Reshaping a nanobody against a Fusobacterium DUF1871 protein

The starting design is a 122-residue nanobody that sits against a patch of loops and helices on its target, a DUF1871 domain-containing protein from Fusobacterium.

Target sequence: MLKNKEELIKQNVQEVINSWDPIGLMNICPEDEYEPEINKIVEFIICNKNINKISLSEEIRKIFNFYFTSVYNSINEVEEDVASKILEKCKNIL

Starting nanobody: AVQLQASGGGFVQPGGSLRLSCAASGFIASLLIMGWFRQAPGKEREFVSAIRLNIGYTYYADSVKGRFTISRDNSKNTVYLQMNSLRAEDTATYYCAALGPVGATRQLYLYWGQGTQVTVSS

This is the structural model for those sequences.
């Protein structure tokens, strides 16, 4: 049950992040170009009981700023929308 | 301006090994990814392997997983492709590529080096 829950969360995060593709990596490499970022997002979701749109959007911003410092263009509304899509996909799991 | 110099190609028997090198120069401080593509005659250029320069995370095409290893030496601004257990289907021109910004902008560009030939034949 716990392994299936984490795998489902990861699948949902992966779908949203790959569709978003904020750096444009999906045009160059095979699927899962954002695996390091996706893993960090999943870790945050699993480890934080009271996650919401705002806290998740802030974490997504931190992760992408860290991994893509010189090229990531943070836009609060975009990151909040990404967080909302993840939470909606995961609502029956969390 | 980013310049990429690839080397290390050659002729090798099936089952053999080669190591490719790609040195980057110019405006390289913000490069994100370096890697390798290949193109065999009559085929489209295909992805082989890449490495995230800041974190060392690696990517591999399914056709080369377990046989090829990409690595980096950030002090030399160089990436390496160790190619083991080579097969005839690995015969191709191998191109080094790097993803990074155009000058001081946030716009990303895929820079290409000259190809180096790898021929696997008995």
């Amino acid at each position: 049950m716990l392994k299936n829950k984490e795998e489902l969360i990861k699948q949902n995060v992966q779908e949203v992040i790959n569709s978003w593709d904020p750096i444009g990596l999906m045009n160059i490499c095979p699927e899962d170009e954002y695996e390091p970022e996706i893993n960090k997002i999943v870790e945050f979701i699993i480890c934080n009981k009271n996650i919401n749109k705002i806290s998740l959007s802030e974490e997504i911003r931190k992760i992408f700023n860290f991994y893509f410092t010189s090229v990531y263009n943070s836009i609060n509304e975009v990151e909040e929308d990404v967080a909302s899509k993840i939470l909606e996909k995961c609502k029956n799991i969390l | 301006a980013v310049q990429l110099q690839a080397s290390g190609g050659g002729f090798v028997q099936p089952g053999g090994s080669l190591r490719l090198s790609c040195a980057a120069s110019g405006f390289i401080a913000s490069l994100l990814i370096m890697g390798w593509f290949r193109q065999a005659p009559g085929k489209e250029r295909e992805f082989v392997s890449a490495i995230r320069l800041n974190i060392g995370y690696t990517y591999y095409a399914d056709s080369v997983k377990g046989r090829f290893t990409i690595s980096r030496d950030n002090s030399k601004n160089t990436v390496y492709l160790q190619m083991n257990s080579l097969r005839a289907e690995d015969t191709a021109t191998y191109y080094c590529a790097a993803l990074g910004p155009v000058g001081a902008t946030r716009q990303l560009y895929l820079y290409w080096g000259q190809g180096t030939q790898v021929t696997v034949s008995s």

Every structure and binding effect described here is computed, not measured. Residues are numbered sequentially along each chain, without an antibody numbering scheme.

The nanobody's CDR2 lies along an acidic stretch of the target. Its Arg52 forms a salt bridge with target Glu37, while its Ile55, Tyr57 and Tyr59 rest on the surrounding surface. From CDR3, Leu99 and Leu110 meet target Ile28, and Leu108 lies against target Ile23 and Val71. Leu32 of CDR1 touches target Phe68, and framework Phe47 covers target Cys29 and Pro30.

Each mutant is made from the best nanobody so far, called the template, and compared with it.

1. What does p.Leu99Tyr do in CDR3? Prediction: The mutant ranks better. Leucine touches only target Ile28. Tyrosine keeps that contact, reaches target Leu25 and hydrogen-bonds to the backbone of target Ile23. A ring with a polar tip seems to suit this loop, which offers both hydrophobic side chains and accessible backbone. Tyr99 enters the template.

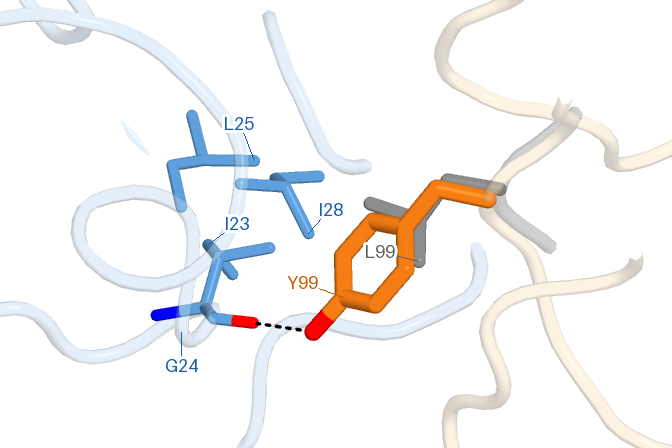
The p.Leu99Tyr replacement, with the old side chain in gray, the new one in orange and target Ile23, Gly24, Leu25 and Ile28 in blue. The close-ups each come from a single predicted structure, whose polar contacts are dashed; the text goes by what most predictions agree on, which may be fewer bonds.

2. How does CDR2 respond to p.Tyr57Ile/p.Tyr59His? Prediction: The rank is about the same. Ile57 keeps the contact with target Pro36 but loses Glu35. Tyr59 touches target Cys29 and Glu33 and bonds to the latter's backbone, whereas His59 lies against target Asp32 and Glu33, also bonding to Glu33. Binder Arg52 gains a salt bridge to target Glu33, and binder Tyr99 a bond to the target's Gly24 backbone. Gains may offset losses, and the template stays.

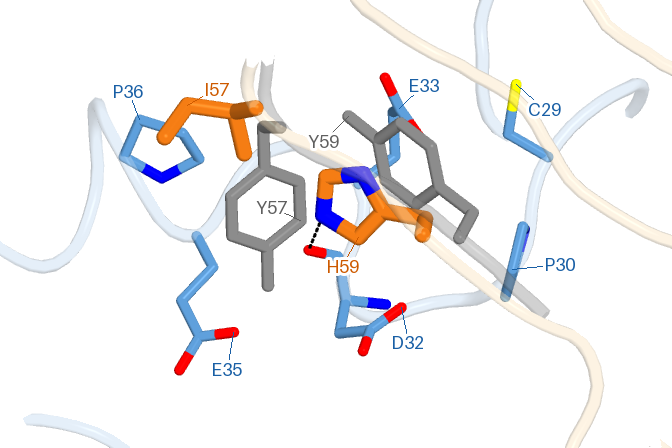
The p.Tyr57Ile/p.Tyr59His pair beside target Cys29, Pro30, Asp32, Glu33, Glu35 and Pro36.

3. What follows from p.Ser30Gly/p.Asn54Lys, in CDR1 and CDR2? Prediction: The pair ranks roughly level with the template. Glycine gives up serine's glancing contact with target Ser70. Lys54 trades asparagine's hydrogen bond to the target's Tyr67 backbone for bonds to its Phe66 backbone and Thr69. Neither replacement is carried forward.

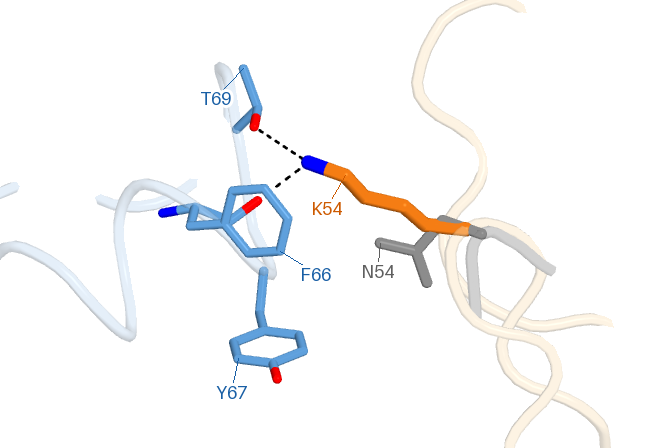
The p.Asn54Lys replacement with target Phe66, Tyr67 and Thr69.

4. What is the effect of p.Arg52Ile in CDR2? Prediction: This mutant ranks far lower and is discarded. Arginine pairs with target Glu37, bonds to the backbone of target Glu33 and leans on target Phe68. With isoleucine, the complex cannot be placed reliably, so its contacts are unknown. A short, nonpolar side chain can supply neither polar interaction, which suggests that Arg52 is an anchor.

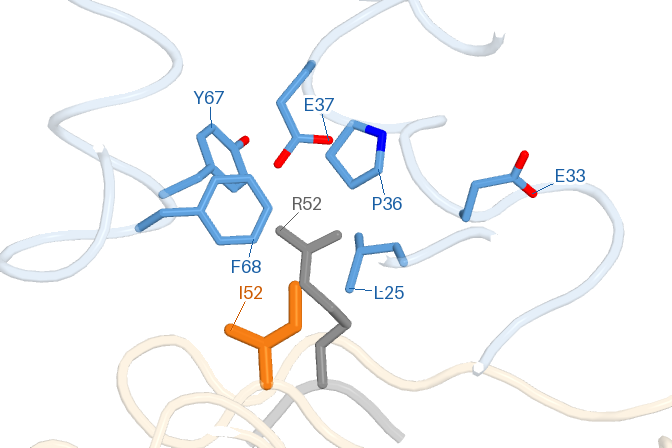
The p.Arg52Ile site among target Leu25, Glu33, Pro36, Glu37, Tyr67 and Phe68.

5. How does p.Tyr99Ile fare in CDR3? Prediction: It ranks far worse. Like the original leucine, isoleucine reaches only target Ile28, losing target Leu25 and the bond to the Ile23 backbone. Hydrophobicity alone appears insufficient, although tyrosine's size and its hydrogen bonding are not tested separately. Tyr99 stays.

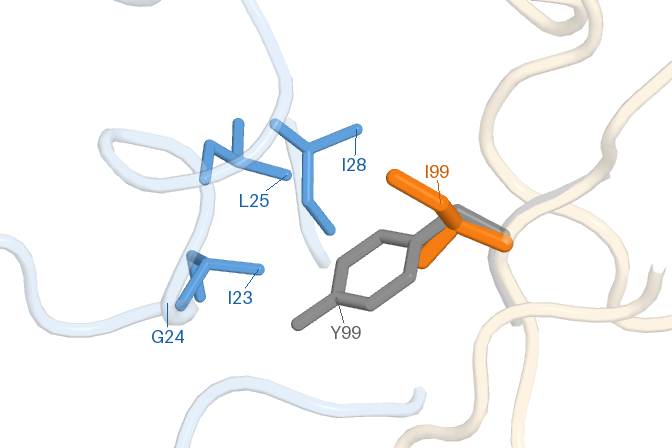
The p.Tyr99Ile replacement facing target Ile23, Gly24, Leu25 and Ile28.

6. What happens with p.Tyr59Arg in CDR2? Prediction: The replacement is predicted to improve binding. Tyrosine touches target Cys29 and Glu33 and bonds to the Glu33 backbone. Arginine lies along target Pro30 and Glu33 and forms a salt bridge with that glutamate. Binder Arg52 now pairs with it too, while binder Tyr57 rests against it and bonds to the target's Asp32 backbone. The gain plausibly comes from this network around an acidic side chain. Arg59 joins the template.

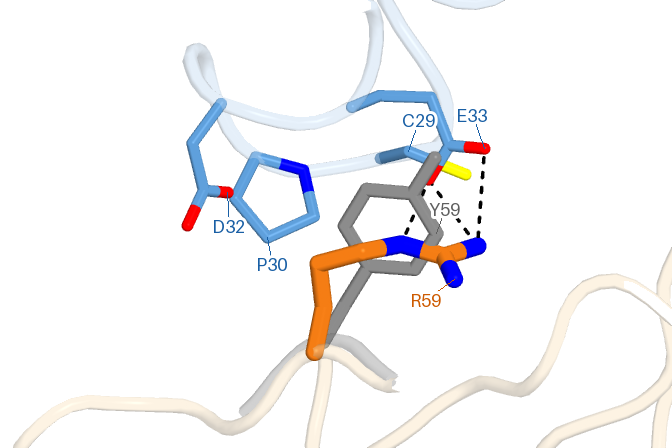
The p.Tyr59Arg replacement beside target Cys29, Pro30, Asp32 and Glu33.

7. Where does p.Ser30Lys, in CDR1, rank? Prediction: It is about even with the template. Serine only grazes target Ser70, and the longer lysine settles against it. The fuller contact brings no evident benefit, so the template is unchanged.

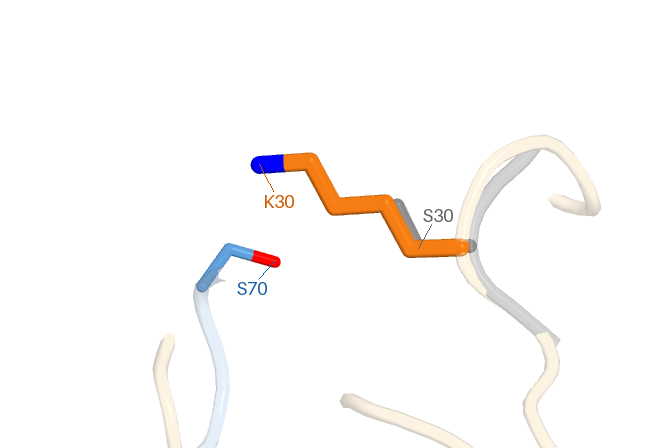
The p.Ser30Lys replacement near target Ser70.

8. What does p.Asn54Lys do alone in CDR2? Prediction: The rank hardly moves. Again the bond to the target's Tyr67 backbone gives way to bonds with its Phe66 backbone and Thr69. This looks like an even exchange, with no salt bridge for the added charge. Asn54 remains.

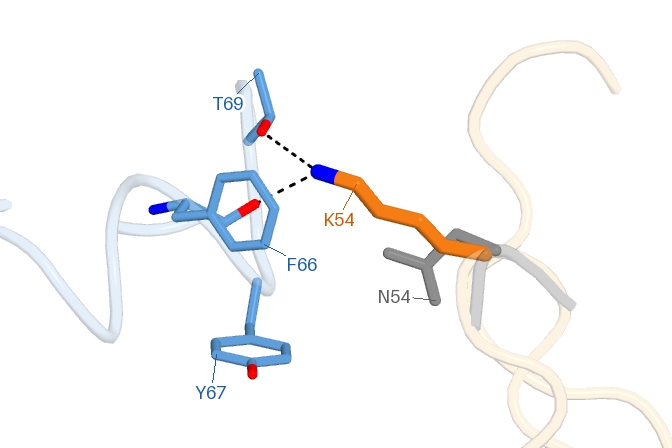
The p.Asn54Lys site alongside target Phe66, Tyr67 and Thr69.

9. What comes of p.Tyr57Ala in CDR2? Prediction: Modelled binding is essentially unchanged. Tyrosine bonds to the target's Asp32 backbone and covers its Glu33, Glu35 and Pro36, whereas alanine merely brushes Pro36. Binder Arg59 loses its salt bridge to target Glu33 but now touches target Asp32 and bonds to its backbone, and binder Arg52 closes against Glu33. These adjustments may compensate for the missing ring. The template keeps Tyr57.

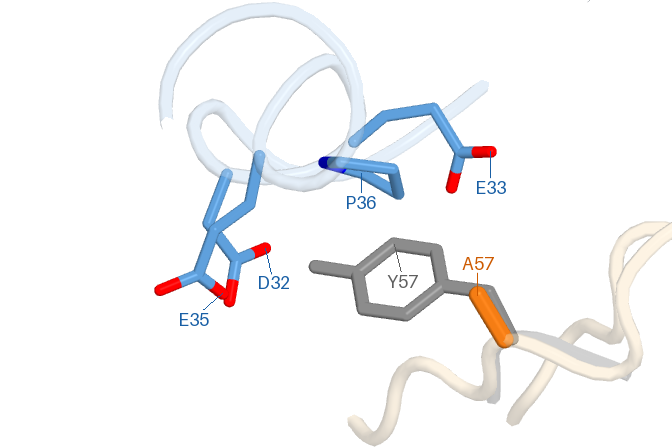
The p.Tyr57Ala replacement with target Asp32, Glu33, Glu35 and Pro36.

10. How does CDR3 take p.Arg106Gln? Prediction: The mutant ranks much like the template, which stays. Arginine's hydrogen bond to the backbone of target Tyr72 disappears, and glutamine only skims target Ser70. Binder Arg59 also loses contact with target Pro30. Neither lost interaction seems essential.

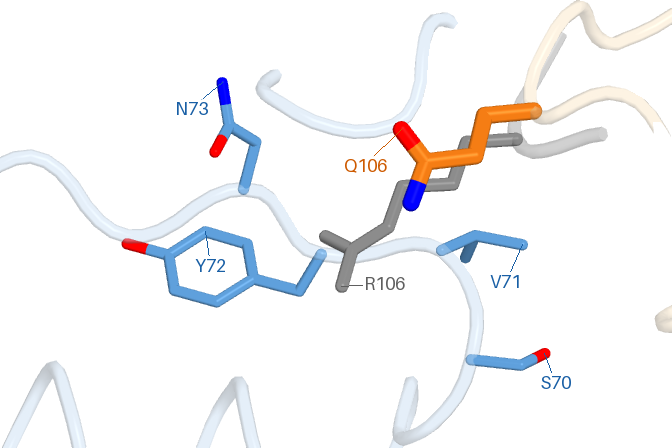
The p.Arg106Gln replacement near target Ser70, Val71, Tyr72 and Asn73.

11. What does p.Asn54Met change in CDR2? Prediction: There is no clear shift in rank. In place of a hydrogen bond to the target's Tyr67 backbone, methionine lies against target Phe66 and Tyr67. This site apparently accepts polar and nonpolar contacts about equally. Asn54 is retained.

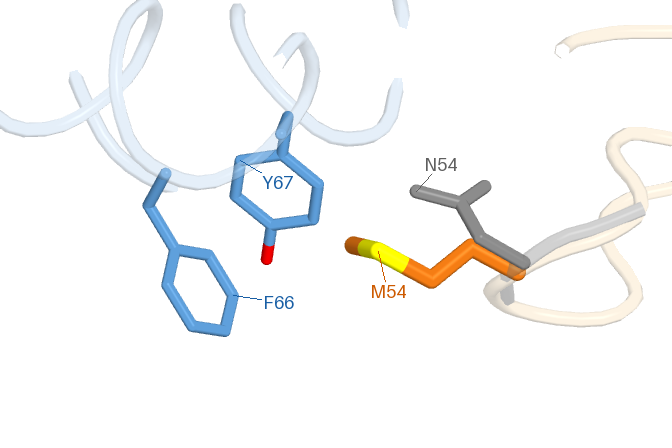
The p.Asn54Met replacement beside target Phe66 and Tyr67.

12. How does p.Arg59Lys compare in CDR2? Prediction: It is predicted to impair binding. Lysine bonds to the backbone of target Glu31, giving up arginine's contacts with target Pro30 and Glu33, including the salt bridge. Target Glu33 also loses its bridge to binder Arg52 and its contact with binder Tyr57, and binder Ile33 comes away from target Leu25. Beyond charge, arginine's broad guanidinium group probably helps organize the site. Arg59 stays.

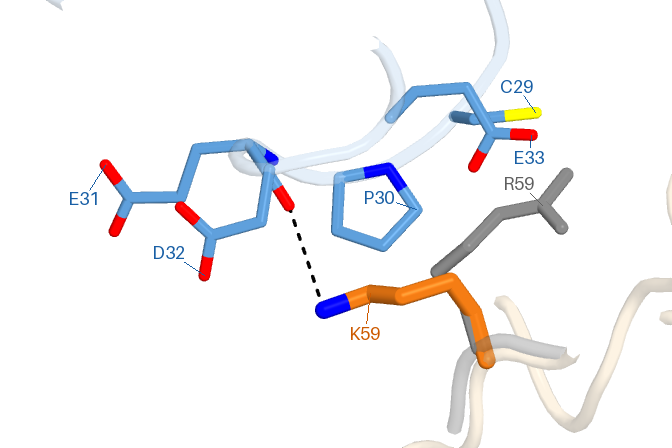
The p.Arg59Lys replacement along target residues Cys29 to Glu33.

13. What results from p.Arg52Lys/p.Leu108Val, in CDR2 and CDR3? Prediction: The pair ranks far worse and is dropped. In the template, Arg52 bridges target Glu33 and Glu37, and Leu108 touches target Ile23 and Val71. No trustworthy arrangement emerges for the mutant. Mutant 4 makes the loss of arginine a likely cause, but shortening Leu108 may also contribute.

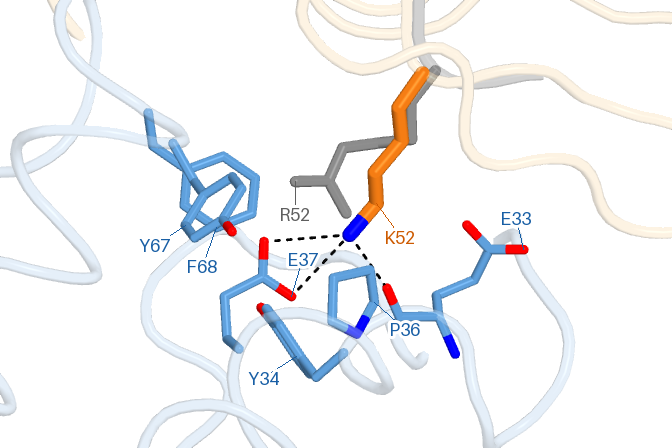
The p.Arg52Lys site among target Glu33, Tyr34, Pro36, Glu37, Tyr67 and Phe68.

14. What is the outcome of p.Tyr57Lys in CDR2? Prediction: The mutant ranks lower, so Tyr57 stays. Lysine forms a salt bridge with target Glu35 but gives up tyrosine's contacts with target Asp32, Glu33 and Pro36. Binder Arg59 gains a bridge to target Asp32, and binder Arg52 rests on target Glu33. Since alanine is tolerated, losing the ring cannot alone explain the drop. A third positive charge near two arginines may be unfavorable, but the contacts do not settle this.

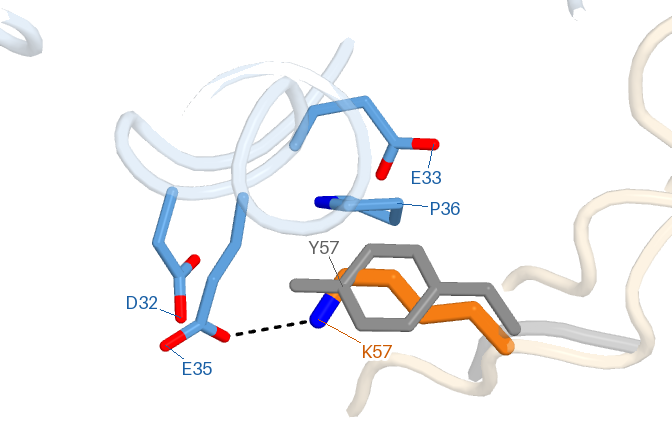
The p.Tyr57Lys replacement facing target Asp32, Glu33, Glu35 and Pro36.

15. How does p.Tyr57Phe fare at the same position? Prediction: The two designs rank about equally. Phenylalanine still covers target Glu33, Glu35 and Pro36, but lacks the hydroxyl and makes no bond to the target's Asp32 backbone. That bond appears dispensable. The template is unchanged.

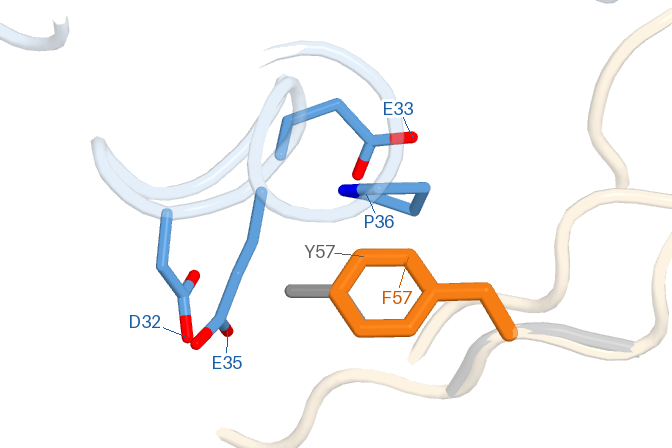
The p.Tyr57Phe replacement beside target Asp32, Glu33, Glu35 and Pro36.

16. What does p.Ser30Lys/p.Ile33Leu do in CDR1? Prediction: The pair ranks higher, and both replacements enter the template. Lys30 rests on target Ser70, which serine only grazes. Binder Ile33 sits against target Leu25, whereas Leu33 lightly touches target Leu25, Cys29 and Glu33. Lys30 alone makes no clear difference in mutant 7, which points to Leu33, either by itself or together with the lysine. Its faint contacts do not readily explain the gain.

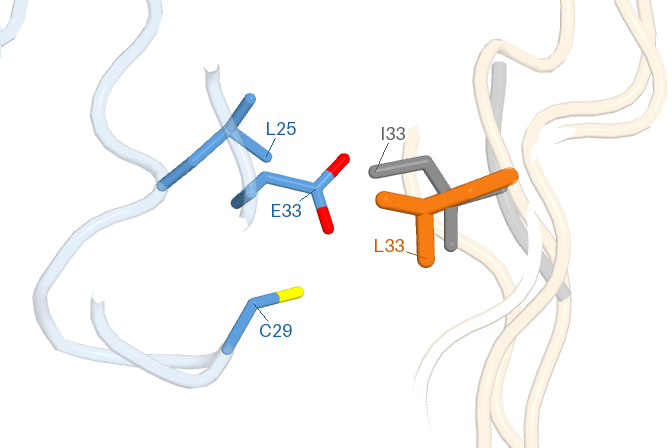
The p.Ile33Leu replacement with target Leu25, Cys29 and Glu33.

17. What happens when p.Arg59Tyr restores the original CDR2 residue? Prediction: The reversal ranks worse. Tyrosine touches target Cys29, Asp32 and Glu33 and bonds to the Glu33 backbone, but that glutamate loses its salt bridges to both binder positions 52 and 59. Binder Tyr57 also loses its hold on target Asp32 and Glu33. This mirrors mutant 6 and supports the proposed network. Arg59 is kept.

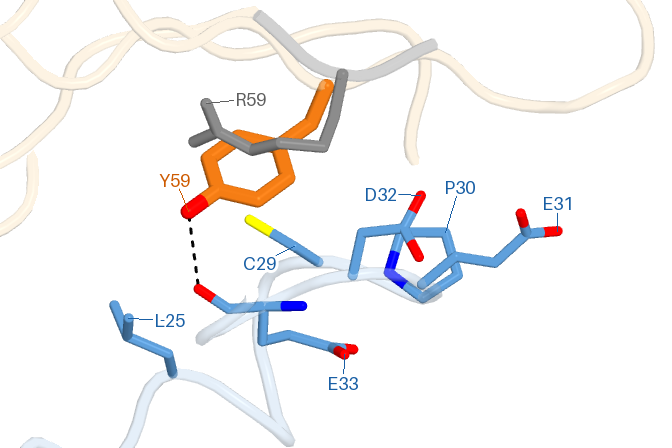
The p.Arg59Tyr replacement near target Leu25 and Cys29 to Glu33.

18. What is the effect of p.Ile28Thr in CDR1? Prediction: The rank stays about the same. Neither side chain makes lasting contact with the target. Elsewhere, binder Tyr57 gains a hydrogen bond to target Glu35, and binder Arg106 one to the target's Ser70 backbone. Binder Lys30 and Pro101 lose their respective contacts with target Ser70 and Val71. The replacement is not adopted.

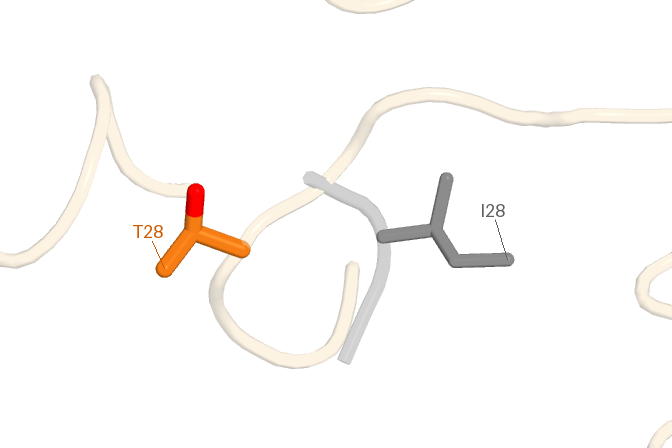
The p.Ile28Thr replacement, with the old binder laid onto the new pose and no target residue close enough to draw.

The best design overall is mutant 16, which carries p.Ser30Lys/p.Ile33Leu/p.Tyr59Arg/p.Leu99Tyr. It ranks far better than the starting nanobody, and its interface is predicted with confidence.

Final nanobody: AVQLQASGGGFVQPGGSLRLSCAASGFIAKLLLMGWFRQAPGKEREFVSAIRLNIGYTRYADSVKGRFTISRDNSKNTVYLQMNSLRAEDTATYYCAAYGPVGATRQLYLYWGQGTQVTVSS

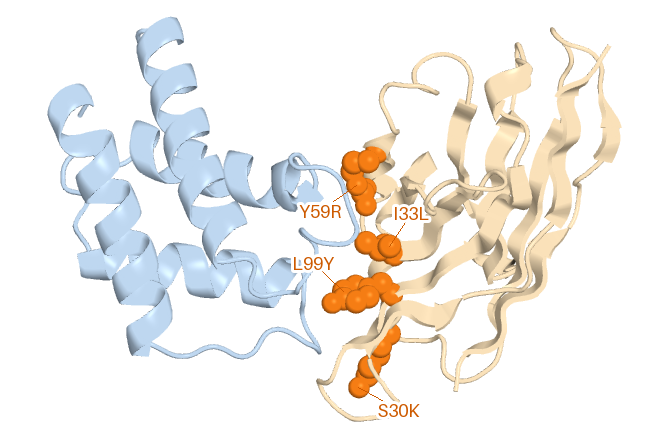
The whole final complex, with the target in pale blue, the binder in pale orange and the side chains that differ from the start as orange spheres.

Against this target, the predictions favor two arginines in CDR2: Arg52 pairing with target Glu33 and Glu37, and Arg59 sharing Glu33. In CDR3 they favor Tyr99, which covers target Leu25 and Ile28 while bonding to the target backbone at Ile23 and Gly24. In CDR1 they favor Leu33 alongside Lys30. Binder Leu32, Phe47, Ile55, Pro101, Leu108 and Leu110 supply the surrounding hydrophobic contacts, though none is tested alone. Binder positions 28, 30, 54 and 106 tolerate the replacements tried, and position 57 accepts uncharged side chains of very different sizes. The predictions argue against replacing Arg52, putting lysine at binder position 57 or 59, returning to tyrosine at 59, or using a smaller aliphatic side chain at 99.